# Fitting an antibody to the helical face of PXO1-73

Let's begin with a lysine. It sits on a helix of our target, PXO1-73 from Bacillus, and our starting antibody Fv meets it with backbone hydrogen bonds, a salt bridge and an aromatic ring.

Here is the target: MGDLIGDIFGGILMSIPSKKEKMIRKNFKLLKNETWFKEIEQRYGRLMLFNHSIREFVKKEDLEAILKDVKKTNEFRYELEGILKQEKI

And here is the starting antibody: VH: QVQLVQSGAEVKKPGASVKVSCKASGYNIASYPMNWMRQAPGQGLEWMGWIYHDKGNITYADKFQGRVTFTLDTSISTAYMELSRLRSDDTAVYYCARLDYLKYPGAFDYWGQGTLVTVSS VL: DVVMTQSPLSLPVTLGQPASISCRSSQSLLNSYGYFKLHWYLQKPGQSPQLLIYLASKRASGVPDRFSGSGSGTDFTLKISRVEAEDVGVYYCMQDLDDTYTFGQGTKLEIK

Backbone model:
């Protein structure tokens, strides 16, 4: 790709993550600070972080707000476990 | 295998304080909110609030705000409830209970055996 | 705050007959994931409460299938298809929708 596309996207545009990918990365960074999430990672293994259904679920949530609220956190934890069991990871 | 074991019965005079302990085994006490309920003789259950280790989340029911304090010592897997300025109508059995998120989300799946606190002059 | 109202408050039942307990909330208990945040407990004489039904209709592990829960929105029912002696005690519904927990007043089930 020595043409126009390679030059234009070789820096900023070709490497710009989508809003979806930025939200997923931010949300996983928040989750890794939670003691309960470490226990989930130990049970299911870290490869769960690459599962499509898990990533789709995580991208839709405002975890900054959720993790400040214990009940909303517990609802999120329950839904996450349900997806993990369904995916048979 | 999860078990919550509470401290023994207490007899107190009005104006005193009581501190009830709840020792957890079979799980990580830091991963689940611990709730406190009480039940006066012949009466129903009343939620007093919860404590959750992560981010220091504590909620007190409005009725007990200013008189109750929850603490958690994760190193010995023990939760505490302290109720101050005791009155005769604080006579009750006090329960700790774990808030579940996995098997029975939103429910209290394990309860302590209860601690009778009697307030009489 | 969500107000929980149980009826009846006293329920004498003949052994082997069905029993039904009603729980009504002052507002819908439906959460954003589509679950009804309503749970049922039994407190047998001299014991701590034990979970019977969670999320309105799901039986906790070890609870006999003669117990069933139903309802939606603001109206919920616990049914016992055939009452046994071990079912004696006080039944509580509990809401878990807002940032507090509210129990119903309790229903005392007795064998008559």
């Amino acid at each position: 790709m020595g043409d126009l596309i390679g030059d234009i996207f070789g820096g900023i545009l070709m490497s710009i993550p989508s809003k979806k990918e930025k939200m997923i990365r931010k949300n996983f960074k928040l989750l890794k600070n939670e003691t309960w999430f470490k226990e989930i990672e130990q049970r299911y293994g870290r490869l769960m972080l690459f599962n499509h259904s898990i990533r789709e679920f995580v991208k839709k949530e405002d975890l900054e707000a959720i993790l400040k609220d214990v009940k909303k956190t517990n609802e999120f934890r329950y839904e996450l476990e349900g997806i993990l069991k369904q995916e048979k990871i | 295998q999860v078990q919550l074991v509470q401290s023994g019965a207490e007899v107190k005079k009005p104006g005193a304080s009581v501190k009830v302990s709840c020792k957890a085994s079979g799980y990580n006490i830091a991963s689940y909110p611990m709730n406190w309920m009480r039940q006066a003789p012949g009466q129903g259950l009343e939620w007093m609030g919860w404590i959750y280790h992560d981010k220091g989340n504590i909620t007190y029911a409005d009725k007990f705000q200013g008189r109750v304090t929850f603490t958690l010592d994760t190193s010995i897997s023990t939760a505490y409830m302290e109720l101050s300025r005791l009155r005769s109508d604080d006579t009750a059995v006090y329960y700790c209970a774990r808030l579940d998120y996995l098997k029975y989300p939103g429910a209290f799946d394990y309860w302590g055996q209860g601690t009778l606190v009697t307030v009489s002059s | 705050d969500v107000v929980m109202t149980q009826s009846p408050l006293s329920l004498p039942v003949t052994l082997g007959q069905p029993a039904s307990i009603s729980c009504r909330s002052s507002q819908s208990l439906l959460n954003s994931y589509g679950y009804f945040k309503l749970h049922w407990y039994l407190q047998k004489p001299g014991q701590s409460p034990q979970l019977l039904i969670y999320l309105a209709s799901k039986r906790a592990s070890g609870v006999p299938d003669r117990f069933s829960g139903s309802g939606s929105g603001t109206d919920f029912t616990l049914k016992i298809s055939r009452v046994e002696a071990e079912d004696v005690g006080v039944y509580y519904c509990m809401q878990d929708l807002d940032d507090t927990y509210t129990f119903g007043q309790g229903t005392k089930l007795e064998i008559k």

Every structure and outcome you will meet is computed, with no binding measurement behind it. Antibody residues carry the label VH or VL, unlabelled residues belong to the target, and numbering is sequential along each chain. Each round compares a variant with the parent, the best design so far, and only an improvement replaces that parent.

## Round 1: VH Ser31 to Trp

We start in CDR-H1, where VH Ser31 to Trp leaves predicted binding about the same. The serine hydrogen-bonds to Glu39 and has a backbone hydrogen bond with Arg77, while tryptophan finds no lasting partner. Those bonds appear dispensable.

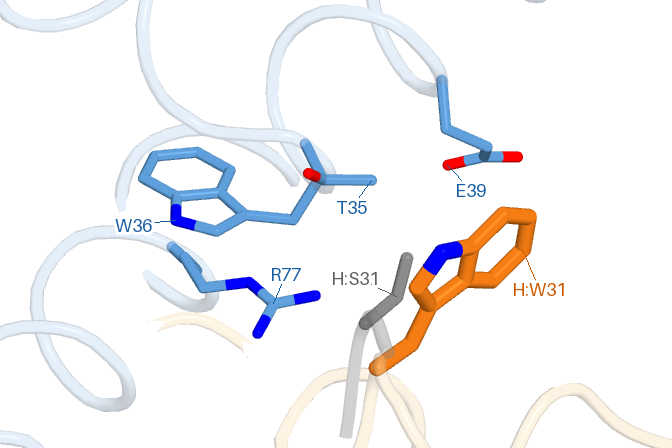
VH Ser31 to Trp, with the old side chain gray, the new one orange, and target Thr35, Trp36, Glu39 and Arg77 blue. In every panel, a dashed line is a polar contact in that particular model; some don't hold up in repeat predictions, and the text doesn't count them.

## Round 2: VL Asp99 to Trp

VL Asp99 to Trp, in CDR-L3, is predicted to impair binding. The aspartate only grazes Lys71, and the variant cannot be placed reliably. The large ring may be hard to accommodate, but that is a guess.

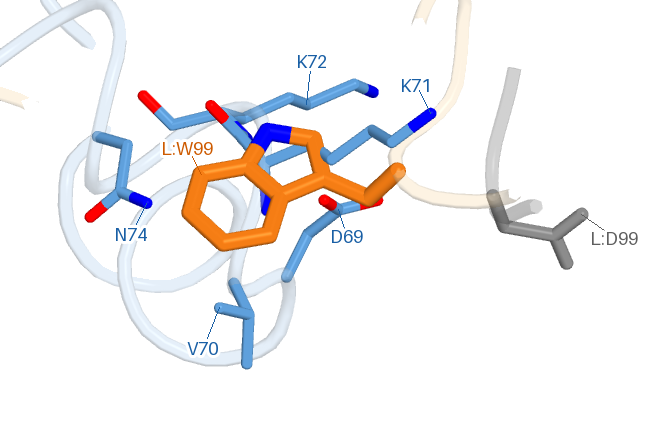
VL Asp99 to Trp, overlaid on the parent's pose near Asp69, Val70 and Lys71.

## Round 3: VL Tyr35 to Arg

In CDR-L1, VL Tyr35 to Arg is predicted to improve binding greatly. Tyrosine leans against Tyr78 and hydrogen-bonds to Glu79. Arginine gives up the ring contact and forms a salt bridge with that glutamate, so a positive charge seems the better match for this acidic spot. We carry it forward.

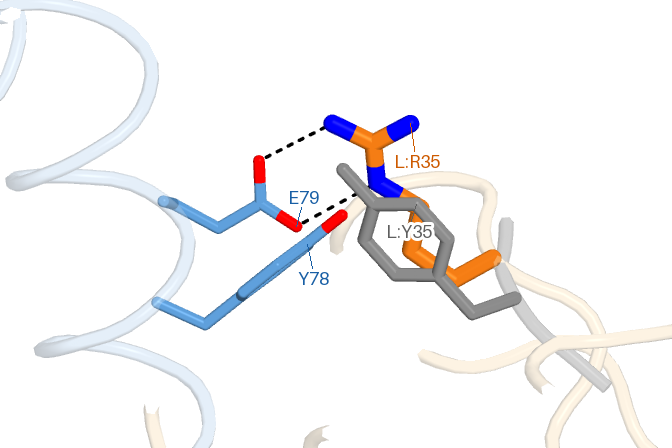
VL Tyr35 to Arg beside Tyr78 and Glu79.

## Round 4: VL Tyr33 to Lys, Lys37 to Val and Leu97 to Ile

Together, VL Tyr33 to Lys, VL Lys37 to Val and VL Leu97 to Ile are predicted to impair binding. The tyrosine lies against Phe57, Glu61, Glu75, Phe76 and Glu79, whereas lysine just touches Glu75 and pairs with Glu79. VL Arg35 loses its own bridge to Glu79, and valine forfeits the one to Glu75. Isoleucine, like leucine, hardly reaches Lys71. We cannot assign the cost to any one mutation.

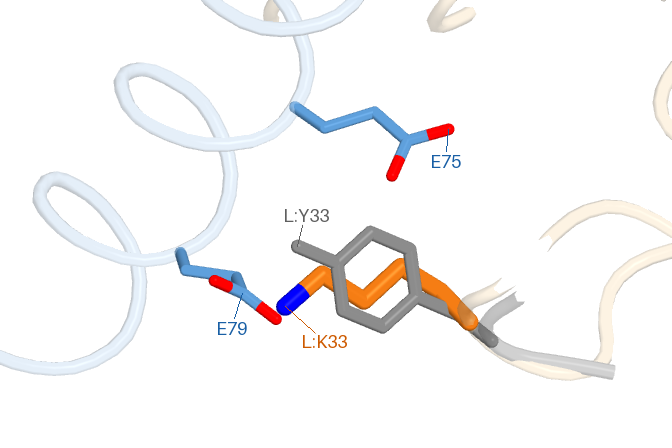
VL Tyr33 to Lys near Glu75 and Glu79, with the parent overlaid on the new pose.

## Round 5: VL Asn31 to His

VL Asn31 to His is predicted to impair binding severely. This CDR-L1 asparagine nestles against Glu75 and hydrogen-bonds to it. With histidine, no trustworthy arrangement emerges, perhaps because the ring cannot fit where the small amide does.

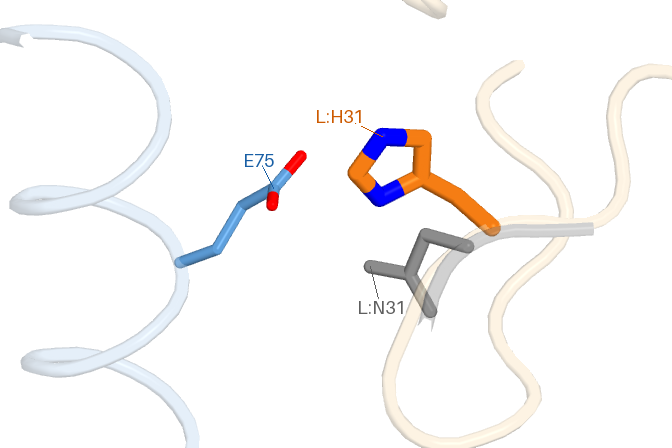
VL Asn31 to His next to Glu75.

## Round 6: VL Leu55 to Tyr

Over in CDR-L2, VL Leu55 to Tyr makes little difference to predicted binding. Either side chain rests on Tyr78. VL Tyr54 now joins that contact, while VH Asn57 leaves Val70. The parent keeps its leucine.

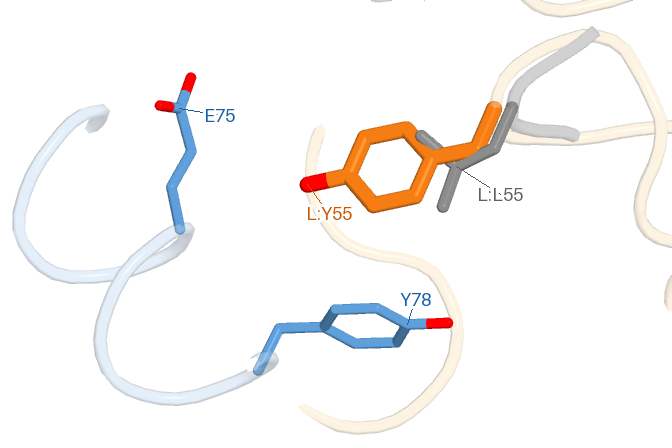
VL Leu55 to Tyr with Glu75 and Tyr78.

## Round 7: VH Asn57 to Gln, VH Leu99 to Ile and VL Thr100 to His

Combining VH Asn57 to Gln, VH Leu99 to Ile and VL Thr100 to His is predicted to improve binding. Glutamine preserves the CDR-H2 contact with Val70, neither residue at VH 99 steadily touches the target, and histidine drops a backbone hydrogen bond with Lys71.

Among the shifts elsewhere, VL Asp96 gains a salt bridge to Lys71, VH Lys55 settles against Val70, and VH Leu102 meets Arg77. The benefit may therefore be indirect. All three mutations go forward, with none singled out.

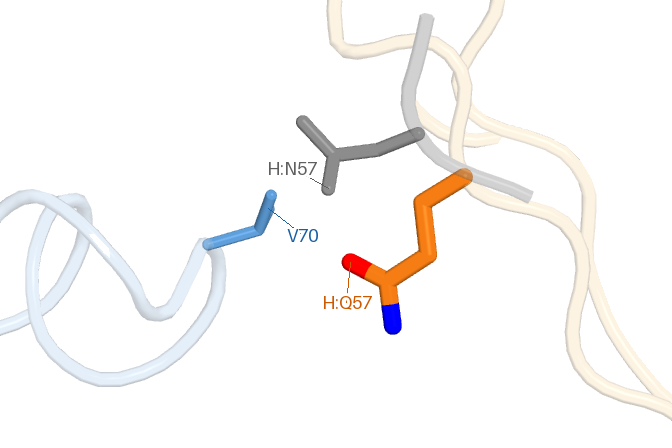
VH Asn57 to Gln beside Val70.

## Round 8: VL Arg35 to Leu

Back in CDR-L1, VL Arg35 to Leu is predicted to impair binding. Leucine exchanges the Glu79 salt bridge for contact with Tyr78. Recall that tyrosine also touches that ring: both comparisons suggest that charge pairing is worth more here.

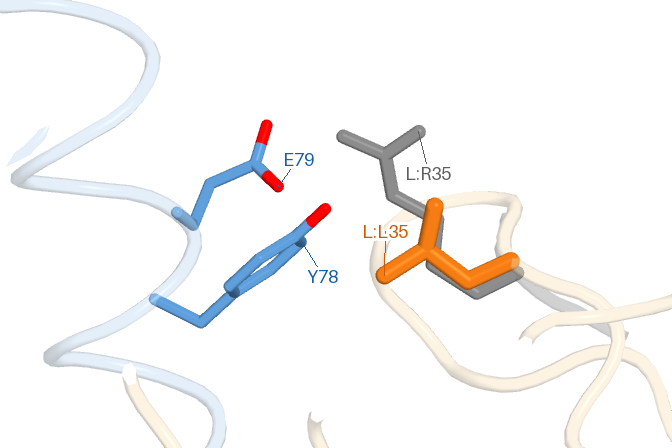
VL Arg35 to Leu with Tyr78 and Glu79.

## Round 9: VH Leu102 to Asp

The CDR-H3 mutation VH Leu102 to Asp is predicted to impair binding. Leucine lies along Arg77. Aspartate forms salt bridges with Arg43 and Arg77, but also presses close to Glu81. That repulsion, plus the cost of stripping water from a carboxylate, may outweigh the new bridges.

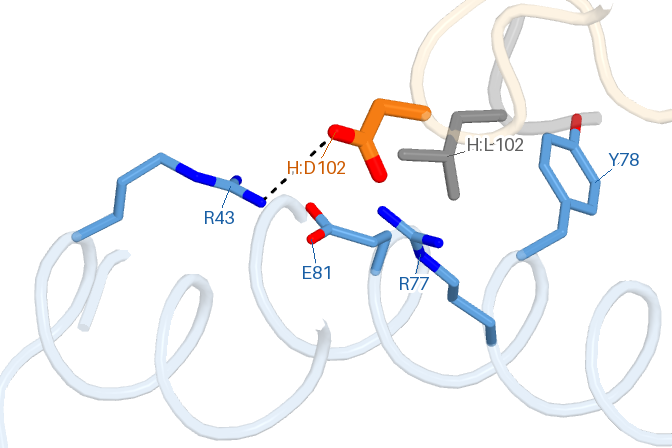
VH Leu102 to Asp among Arg43, Arg77, Tyr78 and Glu81.

## Round 10: VL Asn31 to Glu, Tyr33 to Asn and Asp98 to Glu

As a set, VL Asn31 to Glu, VL Tyr33 to Asn and VL Asp98 to Glu are predicted to impair binding sharply. In the parent, the asparagine brushes Glu75, the aspartate brushes Lys71, and the tyrosine covers the patch around Phe57 and Phe76. The variant has no dependable placement, so the missing ring and the extra acid near Glu75 are only suspects.

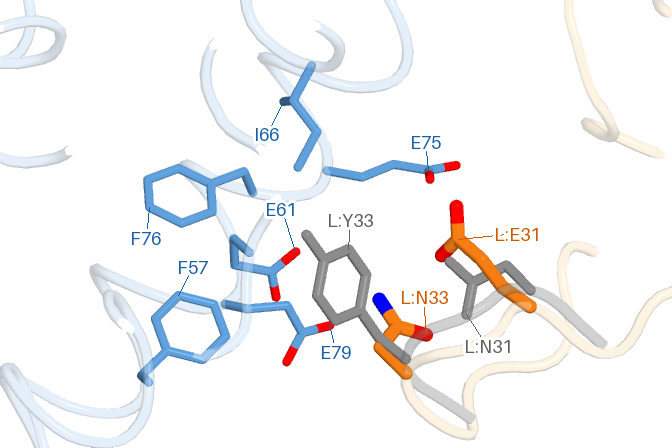
VL Tyr33 to Asn and VL Asn31 to Glu, overlaid on the parent's pose near Phe57, Glu61, Glu75 and Phe76.

## Round 11: VH Pro105 to Trp

VH Pro105 to Trp is predicted to impair binding. Proline sits against Tyr78, and tryptophan keeps that contact while extending to Glu75. The contacts don't explain the loss; possibly proline helps shape CDR-H3.

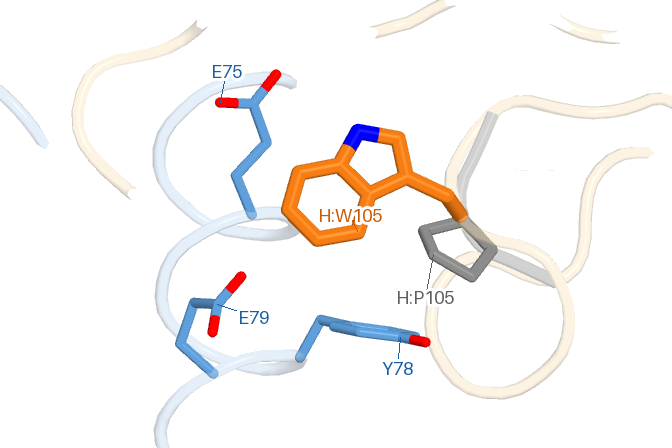
VH Pro105 to Trp near Glu75, Tyr78 and Glu79.

## Round 12: VL Asp99 to Gln

With VL Asp99 to Gln, predicted binding holds level. Glutamine removes a negative charge close to Asp69 and only skims that residue and Lys71. The repulsion apparently costs little.

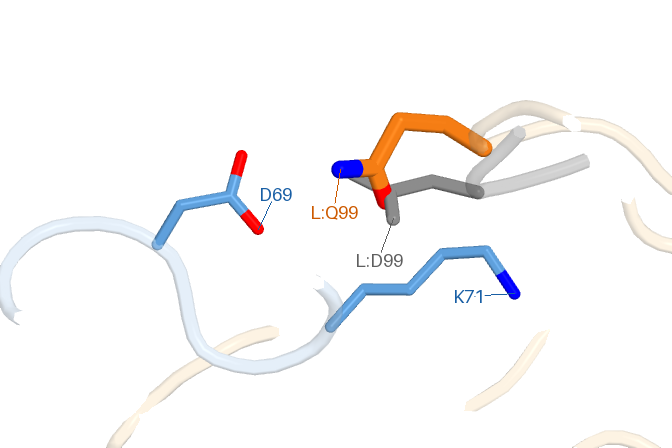
VL Asp99 to Gln beside Asp69 and Lys71.

## Round 13: VH Pro33 to Gln

Returning to CDR-H1, VH Pro33 to Gln is predicted to improve binding. Neither residue holds a steady target contact, but VH Gln57 gains hydrogen bonds to Asp69 and the backbone of Val70. Replacing the proline may let the neighbouring loop settle differently. This variant becomes the parent.

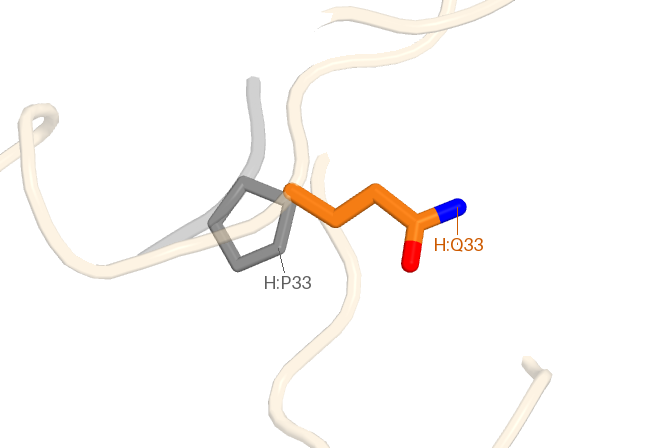
VH Pro33 to Gln, with no target residue near enough to draw.

## Round 14: VH Tyr52 to Lys

In CDR-H2, VH Tyr52 to Lys is predicted to impair binding. Both side chains touch Val70, but a flexible, charged lysine probably suits that nonpolar surface less well. VH Gln57 also loses its bond to Asp69, and VL Tyr101 parts from Lys71.

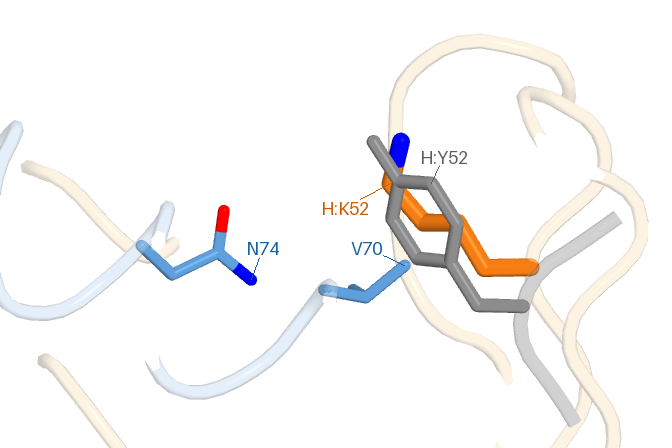
VH Tyr52 to Lys near Val70 and Asn74.

## Round 15: VL Asp98 to Ser

VL Asp98 to Ser is predicted to leave binding essentially unchanged. A glancing contact with Lys71 becomes a backbone hydrogen bond, and VL Leu97 adds another, but VL Asp96 loses its salt bridge. The gains and losses may cancel.

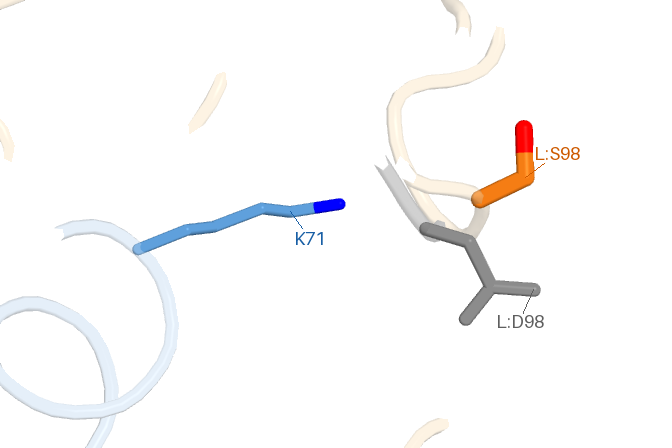
VL Asp98 to Ser next to Lys71.

## Round 16: VH Tyr52 to Phe

For VH Tyr52 to Phe, the prediction is much the same binding. The ring still covers Val70, while VH Tyr101 shifts from Arg77 to Lys71. Set beside the lysine result, this suggests that the ring matters and the hydroxyl is optional.

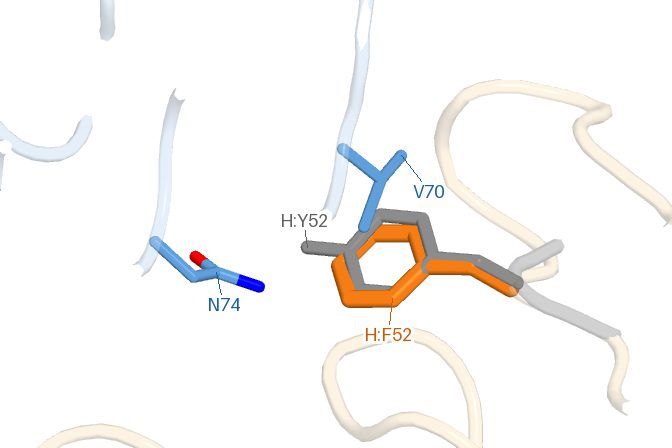
VH Tyr52 to Phe with Val70 and Asn74.

## Round 17: VL Leu55 to Arg

VL Leu55 to Arg is predicted to impair binding. Arginine touches Tyr78 just as leucine and tyrosine do, so contact alone offers no explanation. A charge without a partner may be costly here.

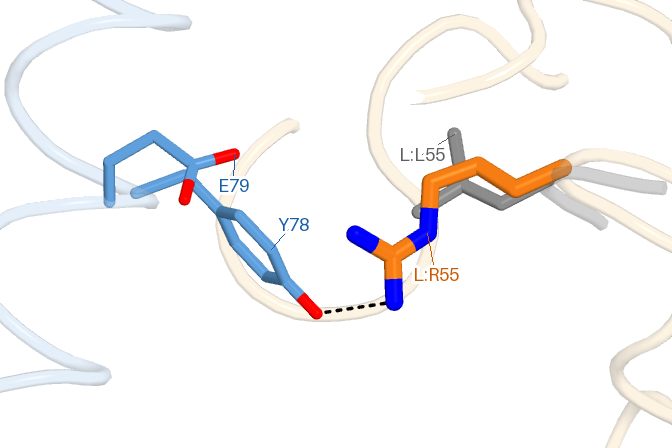
VL Leu55 to Arg near Tyr78 and Glu79.

## Round 18: VL Asp96 to Ser

Changing VL Asp96 to Ser is predicted to impair binding. Serine keeps the backbone hydrogen bond with Lys71 and relieves repulsion with Glu75, but loses the Lys71 salt bridge. That bridge also disappears in round 15 without penalty, so other losses may contribute: VH Trp50 leaves Val70, and VH Gln57 releases Asp69.

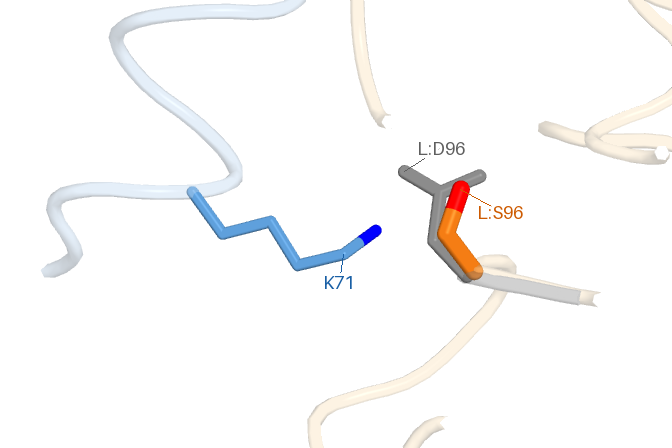
VL Asp96 to Ser beside Lys71.

## What this target wants

Our best design is the round 13 variant, carrying VH Pro33 to Gln, VH Asn57 to Gln, VH Leu99 to Ile, VL Tyr35 to Arg and VL Thr100 to His. It is predicted to bind far better than the start, with moderate confidence in the modelled interface.

Here is its sequence: VH: QVQLVQSGAEVKKPGASVKVSCKASGYNIASYQMNWMRQAPGQGLEWMGWIYHDKGQITYADKFQGRVTFTLDTSISTAYMELSRLRSDDTAVYYCARIDYLKYPGAFDYWGQGTLVTVSS VL: DVVMTQSPLSLPVTLGQPASISCRSSQSLLNSYGRFKLHWYLQKPGQSPQLLIYLASKRASGVPDRFSGSGSGTDFTLKISRVEAEDVGVYYCMQDLDDHYTFGQGTKLEIK

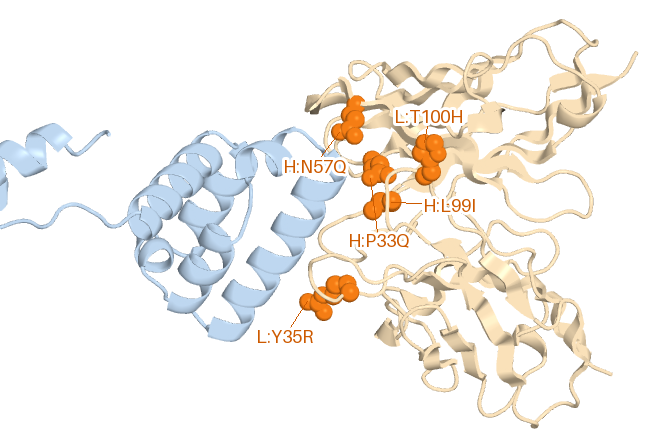
The final complex, with the target pale blue, the antibody pale orange and the side chains that differ from the start as orange spheres.

So what should you take home? Along the target's acidic stretch, the predictions favor positive partners: VL Arg35 for Glu79 and, less directly tested, VL Lys37 for Glu75. Nearby, they favor keeping the small amide of VL Asn31 and probably the ring of VL Tyr33, which changes only alongside other mutations. For Lys71, the lysine we began with, they prefer aspartate to serine at VL 96.

Elsewhere, they favor uncharged surfaces: an aromatic ring at VH 52 against Val70, leucine at VH 102 along Arg77 and Glu81, and, around Tyr78, proline at VH 105 with leucine or tyrosine at VL 55. Just outside the contact surface, they prefer glutamine to proline at VH 33.

They argue against tryptophan at VL 99 or VH 105, histidine at VL 31, and the charges tried at VH 52, VH 102 and VL 55. On this target, a new charge is predicted to pay where it finds an opposite partner without also meeting a like one.